# Single-residue edits to a nanobody against a CSD domain-containing protein

The target is a CSD domain-containing protein.

Target sequence: MTTGTVKKLVSDRGFGFITADDGKDYFFHRDGLDRSLDFDRLSGGEKVTFEVESSPRGPRAAKVSAA

Starting nanobody, numbered sequentially along the chain: EVQLLESGGGLVQAGDSLRLSCAASGRTFYRYAMGWFRQAPGKEREFVAAISWSDGSTYYADSVKGRFTISRDNAKNTVYLQMNSLKPEDTAIYYCAAIAIDDSDFFSESAAYLYWGQGTQVTVSS

Predicted structure:
Amino acid sequence: MTTGTVKKLVSDRGFGFITADDGKDYFFHRDGLDRSLDFDRLSGGEKVTFEVESSPRGPRAAKVSAA
Amino acid sequence: EVQLLESGGGLVQAGDSLRLSCAASGRTFYRYAMGWFRQAPGKEREFVAAISWSDGSTYYADSVKGRFTISRDNAKNTVYLQMNSLKPEDTAIYYCAAIAIDDSDFFSESAAYLYWGQGTQVTVSS
């Protein structure tokens, strides 16, 4: 489990990026949000917890929840 | 954060070559794909080229394909844009940018890039 802050959103495309507390940036898709979060209500700056999921295209944030 | 600094711009004649460099500093260069964008006066910023982190695959806008080559040197945290057969239409401020996902579906989309350099001017006279 990793903690970070929503950094950037590309709302029309349904994805964004989280900067973890250790400074690493992670991509997330709206489908990776836990039901505790509504992608359409995100504006940047929200504190979140998430799991790092391995993929061939690099690590991603999954199961993203409000912290 | 990642800081990006472009260099190598200048005034050249049509047909000349020029090599741009983009030095990355700060937190980490790992796991970022890198792109070059350009913006001519009065125009929207447009995609030029990108290079994948994981396998080094390269991607180019149609307007530069065959003339420009992107490359990277991970040991130096530096990305290069070799620009050959320059045309007056290539005149623009060239920006280096970094994106935290290695997926070519996003490489041409400037909104997906997290970090941007301040730009370097390239002017090609006829």

All structures and binding outcomes here are in silico predictions rather than measurements, with designs ranked by how a model scores their interface.

## Round 1: A100L

The edit A100L, in the binder's CDR3, underperforms the starting design in silico and is dropped. A100 rests its methyl group against target F17 and D25, whereas the leucine variant cannot be placed on the target with confidence. A longer, branched side chain may not fit this space.

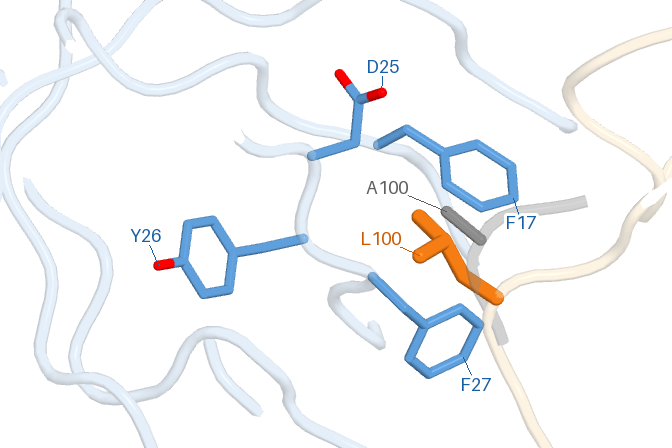
A100L is shown with the old side chain in gray, the new one in orange, and target F17, D25, Y26 and F27 in blue. Dashes in these pictures mark polar contacts in a single prediction; the text follows the consensus of the predictions, so the two can differ.

## Round 2: W53F

W53F, in CDR2, ranks far higher than the starting design, and the variant becomes the best design so far. The tryptophan has no consistent partner on the target, while the smaller phenylalanine lies against target G58. Glycine leaves the backbone exposed, which may offer a close fit for a single ring.

Elsewhere, binder E1 gains a main-chain hydrogen bond with target G23 as binder R27 leaves that residue. Binder R31 moves from target P59 to K24, and binder I99 meets target F17. The predicted gain may owe something to these wider adjustments too.

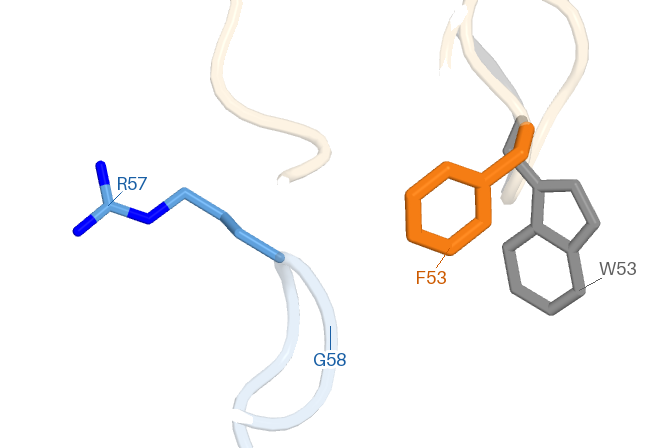
W53F is shown beside target R57 and G58.

## Round 3: D102W

The calculation strongly disfavors D102W, in CDR3, relative to the W53F design, so aspartate stays. Both residues lie against target R57 and share a main-chain hydrogen bond with it, and the variant adds a backbone hydrogen bond between binder D105 and target R13. These contacts do not explain the drop, although losing a negative charge beside an arginine could contribute.

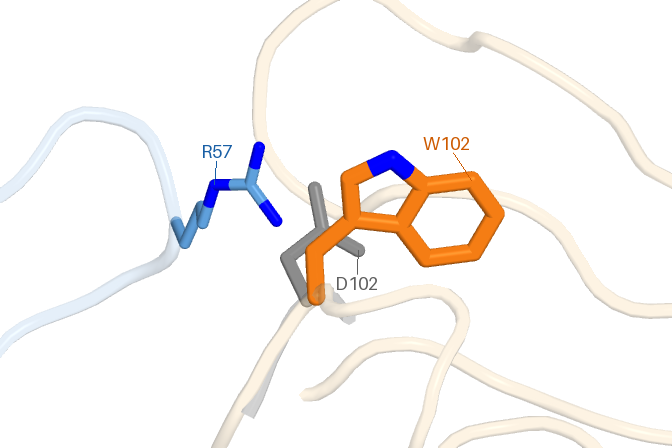
D102W is shown with target R57.

## Round 4: A111Q

A111Q, in CDR3, is predicted to be neutral and is not adopted. Glutamine keeps alanine's backbone hydrogen bond to target K8, a contact that needs no particular binder side chain. A salt bridge also appears between binder E1 and target K7, with no evident benefit.

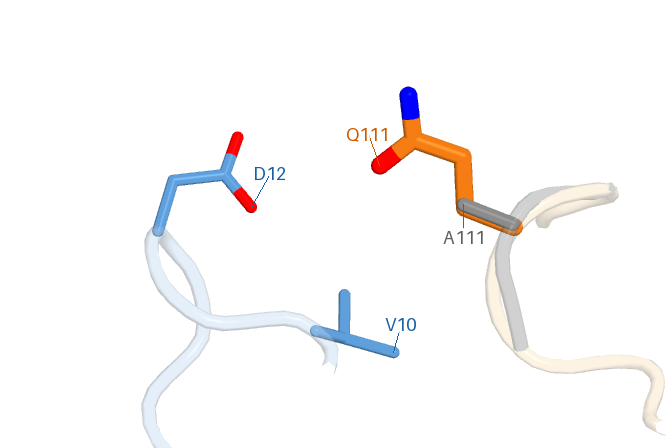
A111Q is shown with target V10 and D12.

## Round 5: L114W

The CDR3 edit L114W ranks far lower than the best design so far and is discarded. Leucine nestles among target K8, F17 and D25, where it can meet both an aromatic ring and the hydrocarbon parts of charged side chains. With tryptophan, the model finds no reliable binding arrangement, suggesting that the indole is too bulky here.

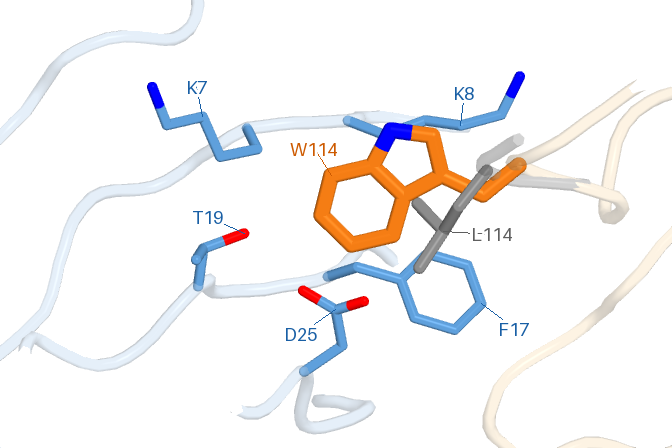
L114W is shown among target K7, K8, F17, T19 and D25.

## Round 6: R31H

R31H, in CDR1, is predicted to be strongly deleterious, and arginine is retained. R31 lies along target K24, despite their like charges, and donates a hydrogen bond to the backbone of target D25. Histidine makes no lasting target contact, plausibly because it lacks arginine's reach. Binder E1 also loses its hydrogen bond with target G23, and binder R27 returns to that glycine.

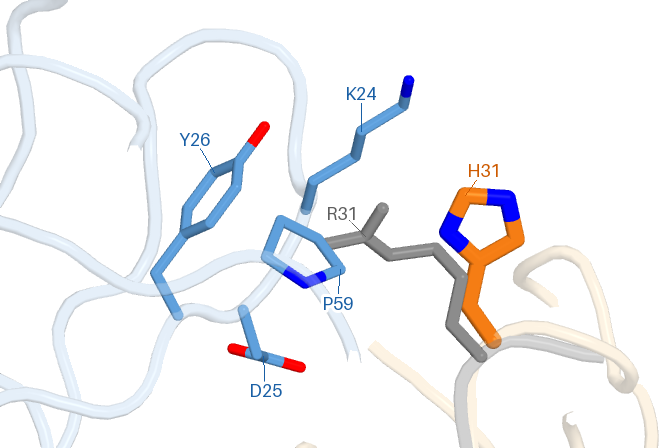
R31H is shown with target K24, D25, Y26 and P59.

## Round 7: Y113F

Y113F, in CDR3, ranks about level with the best design so far, which keeps its tyrosine. Either residue makes the backbone hydrogen bond to target K8. The two differ only by a hydroxyl group, which therefore appears dispensable.

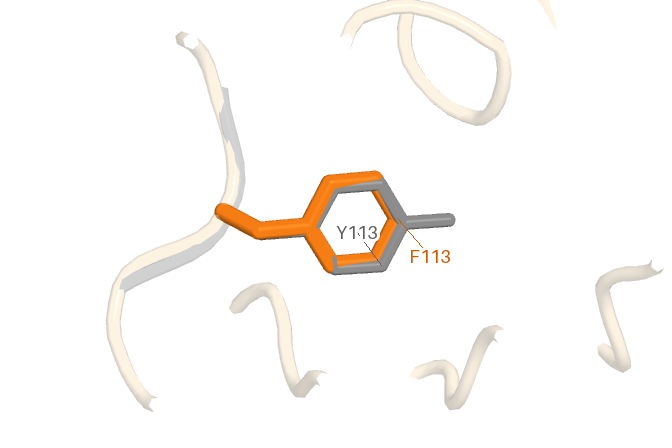
Y113F is shown with no target residue near enough to be drawn.

## Round 8: L114G

L114G underperforms by a wide margin in silico and is not kept. Glycine removes the CDR3 side chain that touches target K8, F17 and D25, and the modelled complex becomes uncertain. Together with the tryptophan result, this suggests a space that must be filled without being crowded. Glycine may also loosen the loop.

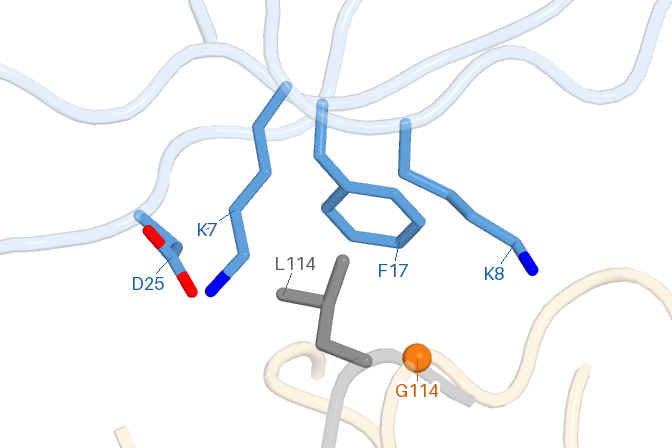
L114G is shown with target K7, K8, F17 and D25.

## Round 9: Y113T

Y113T is heavily disfavored by the calculation and is set aside. Tyrosine's link to target K8 is a backbone hydrogen bond that threonine could in principle make, yet the variant has no dependable placement on the target. Since phenylalanine is tolerated, the aromatic ring may support the shape of CDR3, a role that target contacts would not reveal.

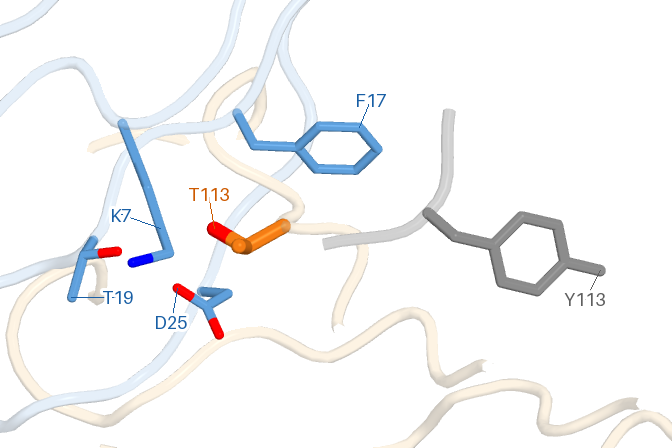
Y113T is laid onto the earlier design's pose, with target K7, F17, T19 and D25.

## Round 10: A111S

The edit A111S leaves the ranking essentially unchanged, so alanine remains. The backbone hydrogen bond to target K8 persists with serine, as it does with glutamine. This CDR3 position seems to accept both small and longer polar side chains without profiting from either.

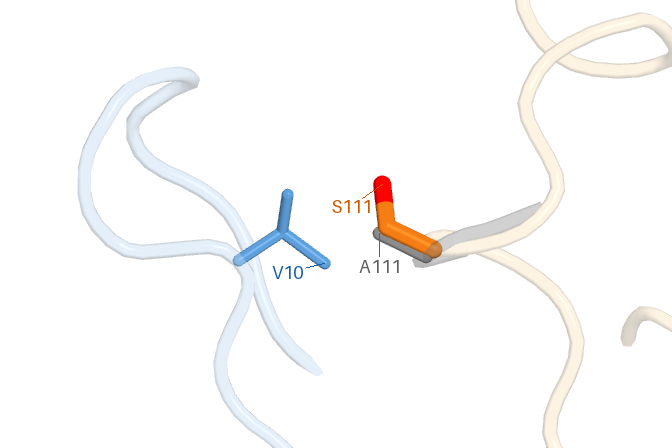
A111S is shown beside target V10.

## Round 11: R31Y

R31Y is inferior by the score to the best design so far and is dropped. Tyrosine settles against target P59, giving up arginine's contacts with target K24 and the D25 backbone. Binder R27 gains hydrogen bonds to the backbone of target D22 and G23, but binder E1 loses its bond with G23, and binder I101 parts from target F17. Like histidine, tyrosine seems unable to stand in for a long, flexible hydrogen-bond donor in CDR1.

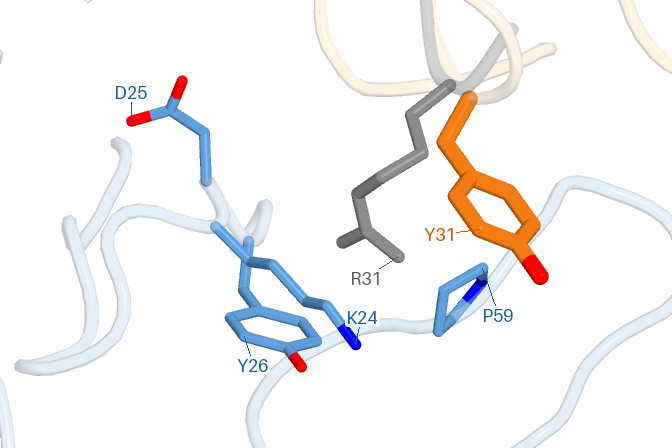
R31Y is shown with target K24, D25, Y26 and P59.

## Round 12: I101Y

I101Y, in CDR3, outperforms the best design so far in silico and is carried forward with W53F. Isoleucine touches target F17 and F27. Tyrosine keeps both contacts, extends to target R57 and R60, and forms a hydrogen bond with R60. A ring with a polar tip probably suits this boundary between aromatic and basic residues.

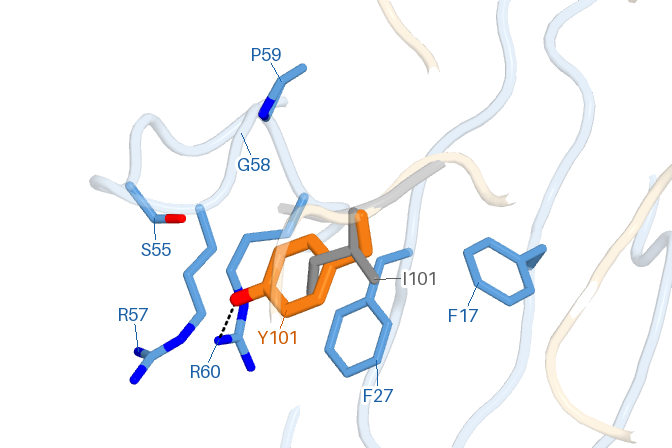
I101Y is shown with target residues including F17, F27, R57 and R60.

## Round 13: Y113D

Y113D ranks far below the design carrying W53F and I101Y, which is retained. In that design Y113 only grazes target K8, yet with aspartate the model cannot settle on a complex. So slight a contact does not account for the loss, which again points to a structural role for the ring.

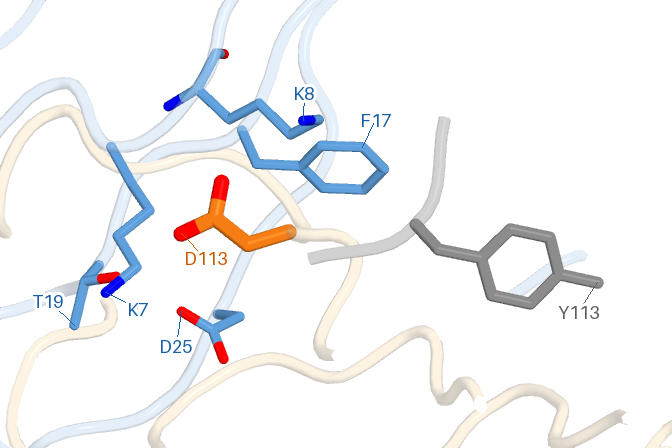
Y113D is overlaid on the earlier design's pose, with target K7, K8, F17, T19 and D25.

## Round 14: Y113R

Y113R is predicted to be highly deleterious and is rejected. Tyrosine's marginal contact with target K8 gives way to an uncertain placement of the whole binder. Because opposite charges both fare poorly, the missing ring is a likelier cause than the sign of the charge.

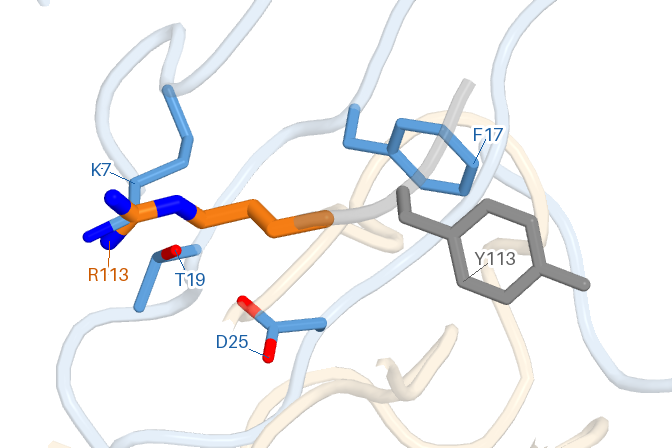
Y113R is laid onto the earlier design's pose, with target K7, F17, T19 and D25.

## Round 15: Y113E

By the score, Y113E is far inferior to the best design so far, and tyrosine stays. Y113 merely brushes target K8, but the glutamate variant yields no trustworthy complex. Although a carboxylate could in principle pair with lysine, it apparently cannot replace the ring, even with more reach than aspartate.

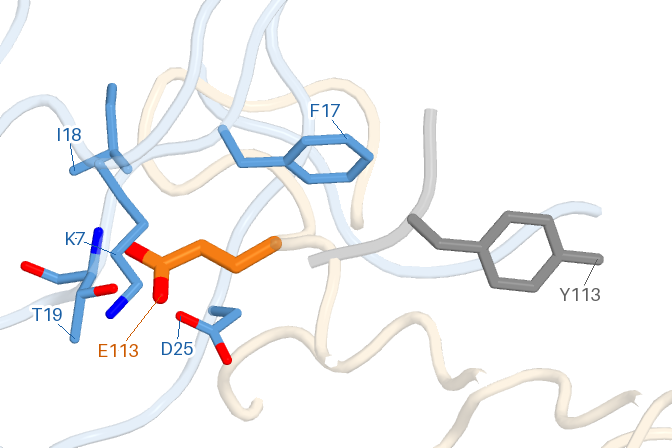
Y113E is overlaid on the earlier design's pose, with target K7, F17, I18, T19 and D25.

## Round 16: L114K

The calculation strongly disfavors L114K, so leucine is kept. In place of leucine's fit against target K8, F17 and D25, there is no well-defined interface. Lysine might pair with D25, but it would also bring positive charge near target K7 and K8 and remove a branched nonpolar surface from F17, which may be the greater cost.

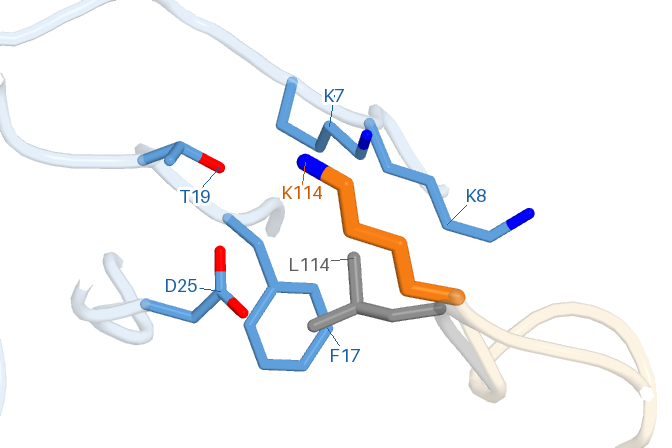
L114K is laid onto the earlier design's pose, with target K7, K8, F17, T19 and D25.

## Round 17: A100P

A100P is predicted to be beneficial and joins W53F and I101Y. Proline touches the same target residues as alanine, F17 and D25. Binder Y113 regains its backbone hydrogen bond to target K8, while binder Y101, A112 and Y115 lose contact with target F17, F15 and K7, respectively. The contacts alone do not explain the gain. Proline may stiffen CDR3 in a useful shape while being compact enough for a site that disfavors leucine.

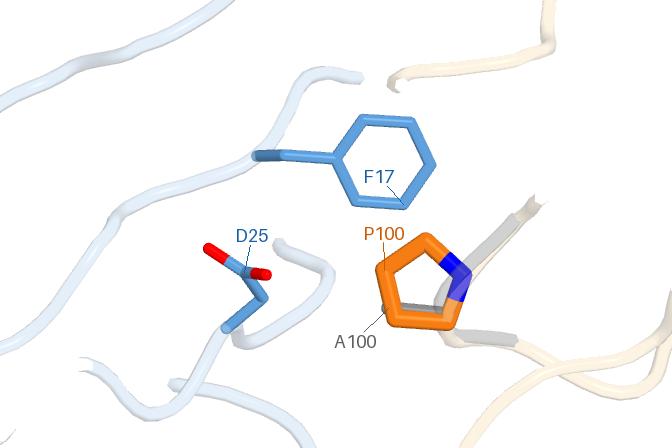
A100P is shown with target F17 and D25.

## The final design

The best design overall carries W53F, I101Y and A100P. It ranks far higher than the starting nanobody, and its interface is predicted with confidence.

Final sequence: EVQLLESGGGLVQAGDSLRLSCAASGRTFYRYAMGWFRQAPGKEREFVAAISFSDGSTYYADSVKGRFTISRDNAKNTVYLQMNSLKPEDTAIYYCAAIPYDDSDFFSESAAYLYWGQGTQVTVSS

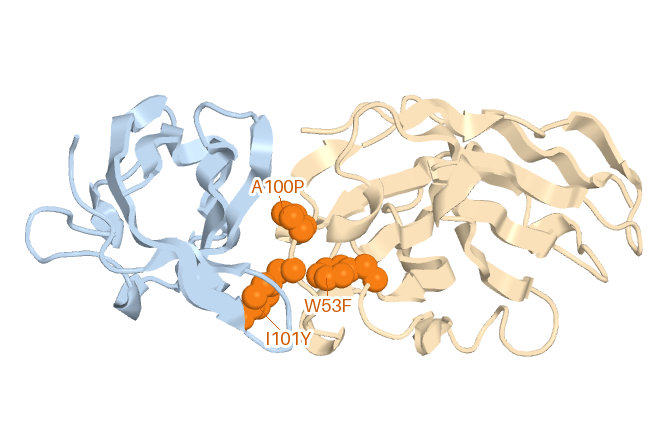
The whole final complex is shown with the target in pale blue, the binder in pale orange, and the side chains changed by W53F, A100P and I101Y as orange spheres.

## What the target wants from a binder

The predictions favor a CDR3 that covers the target's aromatic strand residues, F15, F17 and F27, using binder I99, P100, Y101, F106 and L114. They prefer a compact residue at 100, a tyrosine at 101 that also reaches target R60, and leucine at 114. Outside CDR3, they favor phenylalanine at 53 against target G58 and arginine at 31 reaching the target D25 backbone.

Polar contacts surround this core in the model. Binder D102 lies against target R57, binder D103 and E109 form salt bridges with target R57 and R13, respectively, and binder Y32 and Y115 hydrogen-bond to target D25. Of these positions, only 102 is tested by an edit.

Binder position 111 tolerates alanine, serine or glutamine, whereas 113 appears to need an aromatic ring even though it also meets the target through its backbone. The calculations disfavor leucine at 100, tryptophan at 102, histidine or tyrosine at 31, threonine or charged residues at 113, and glycine, tryptophan or lysine at 114.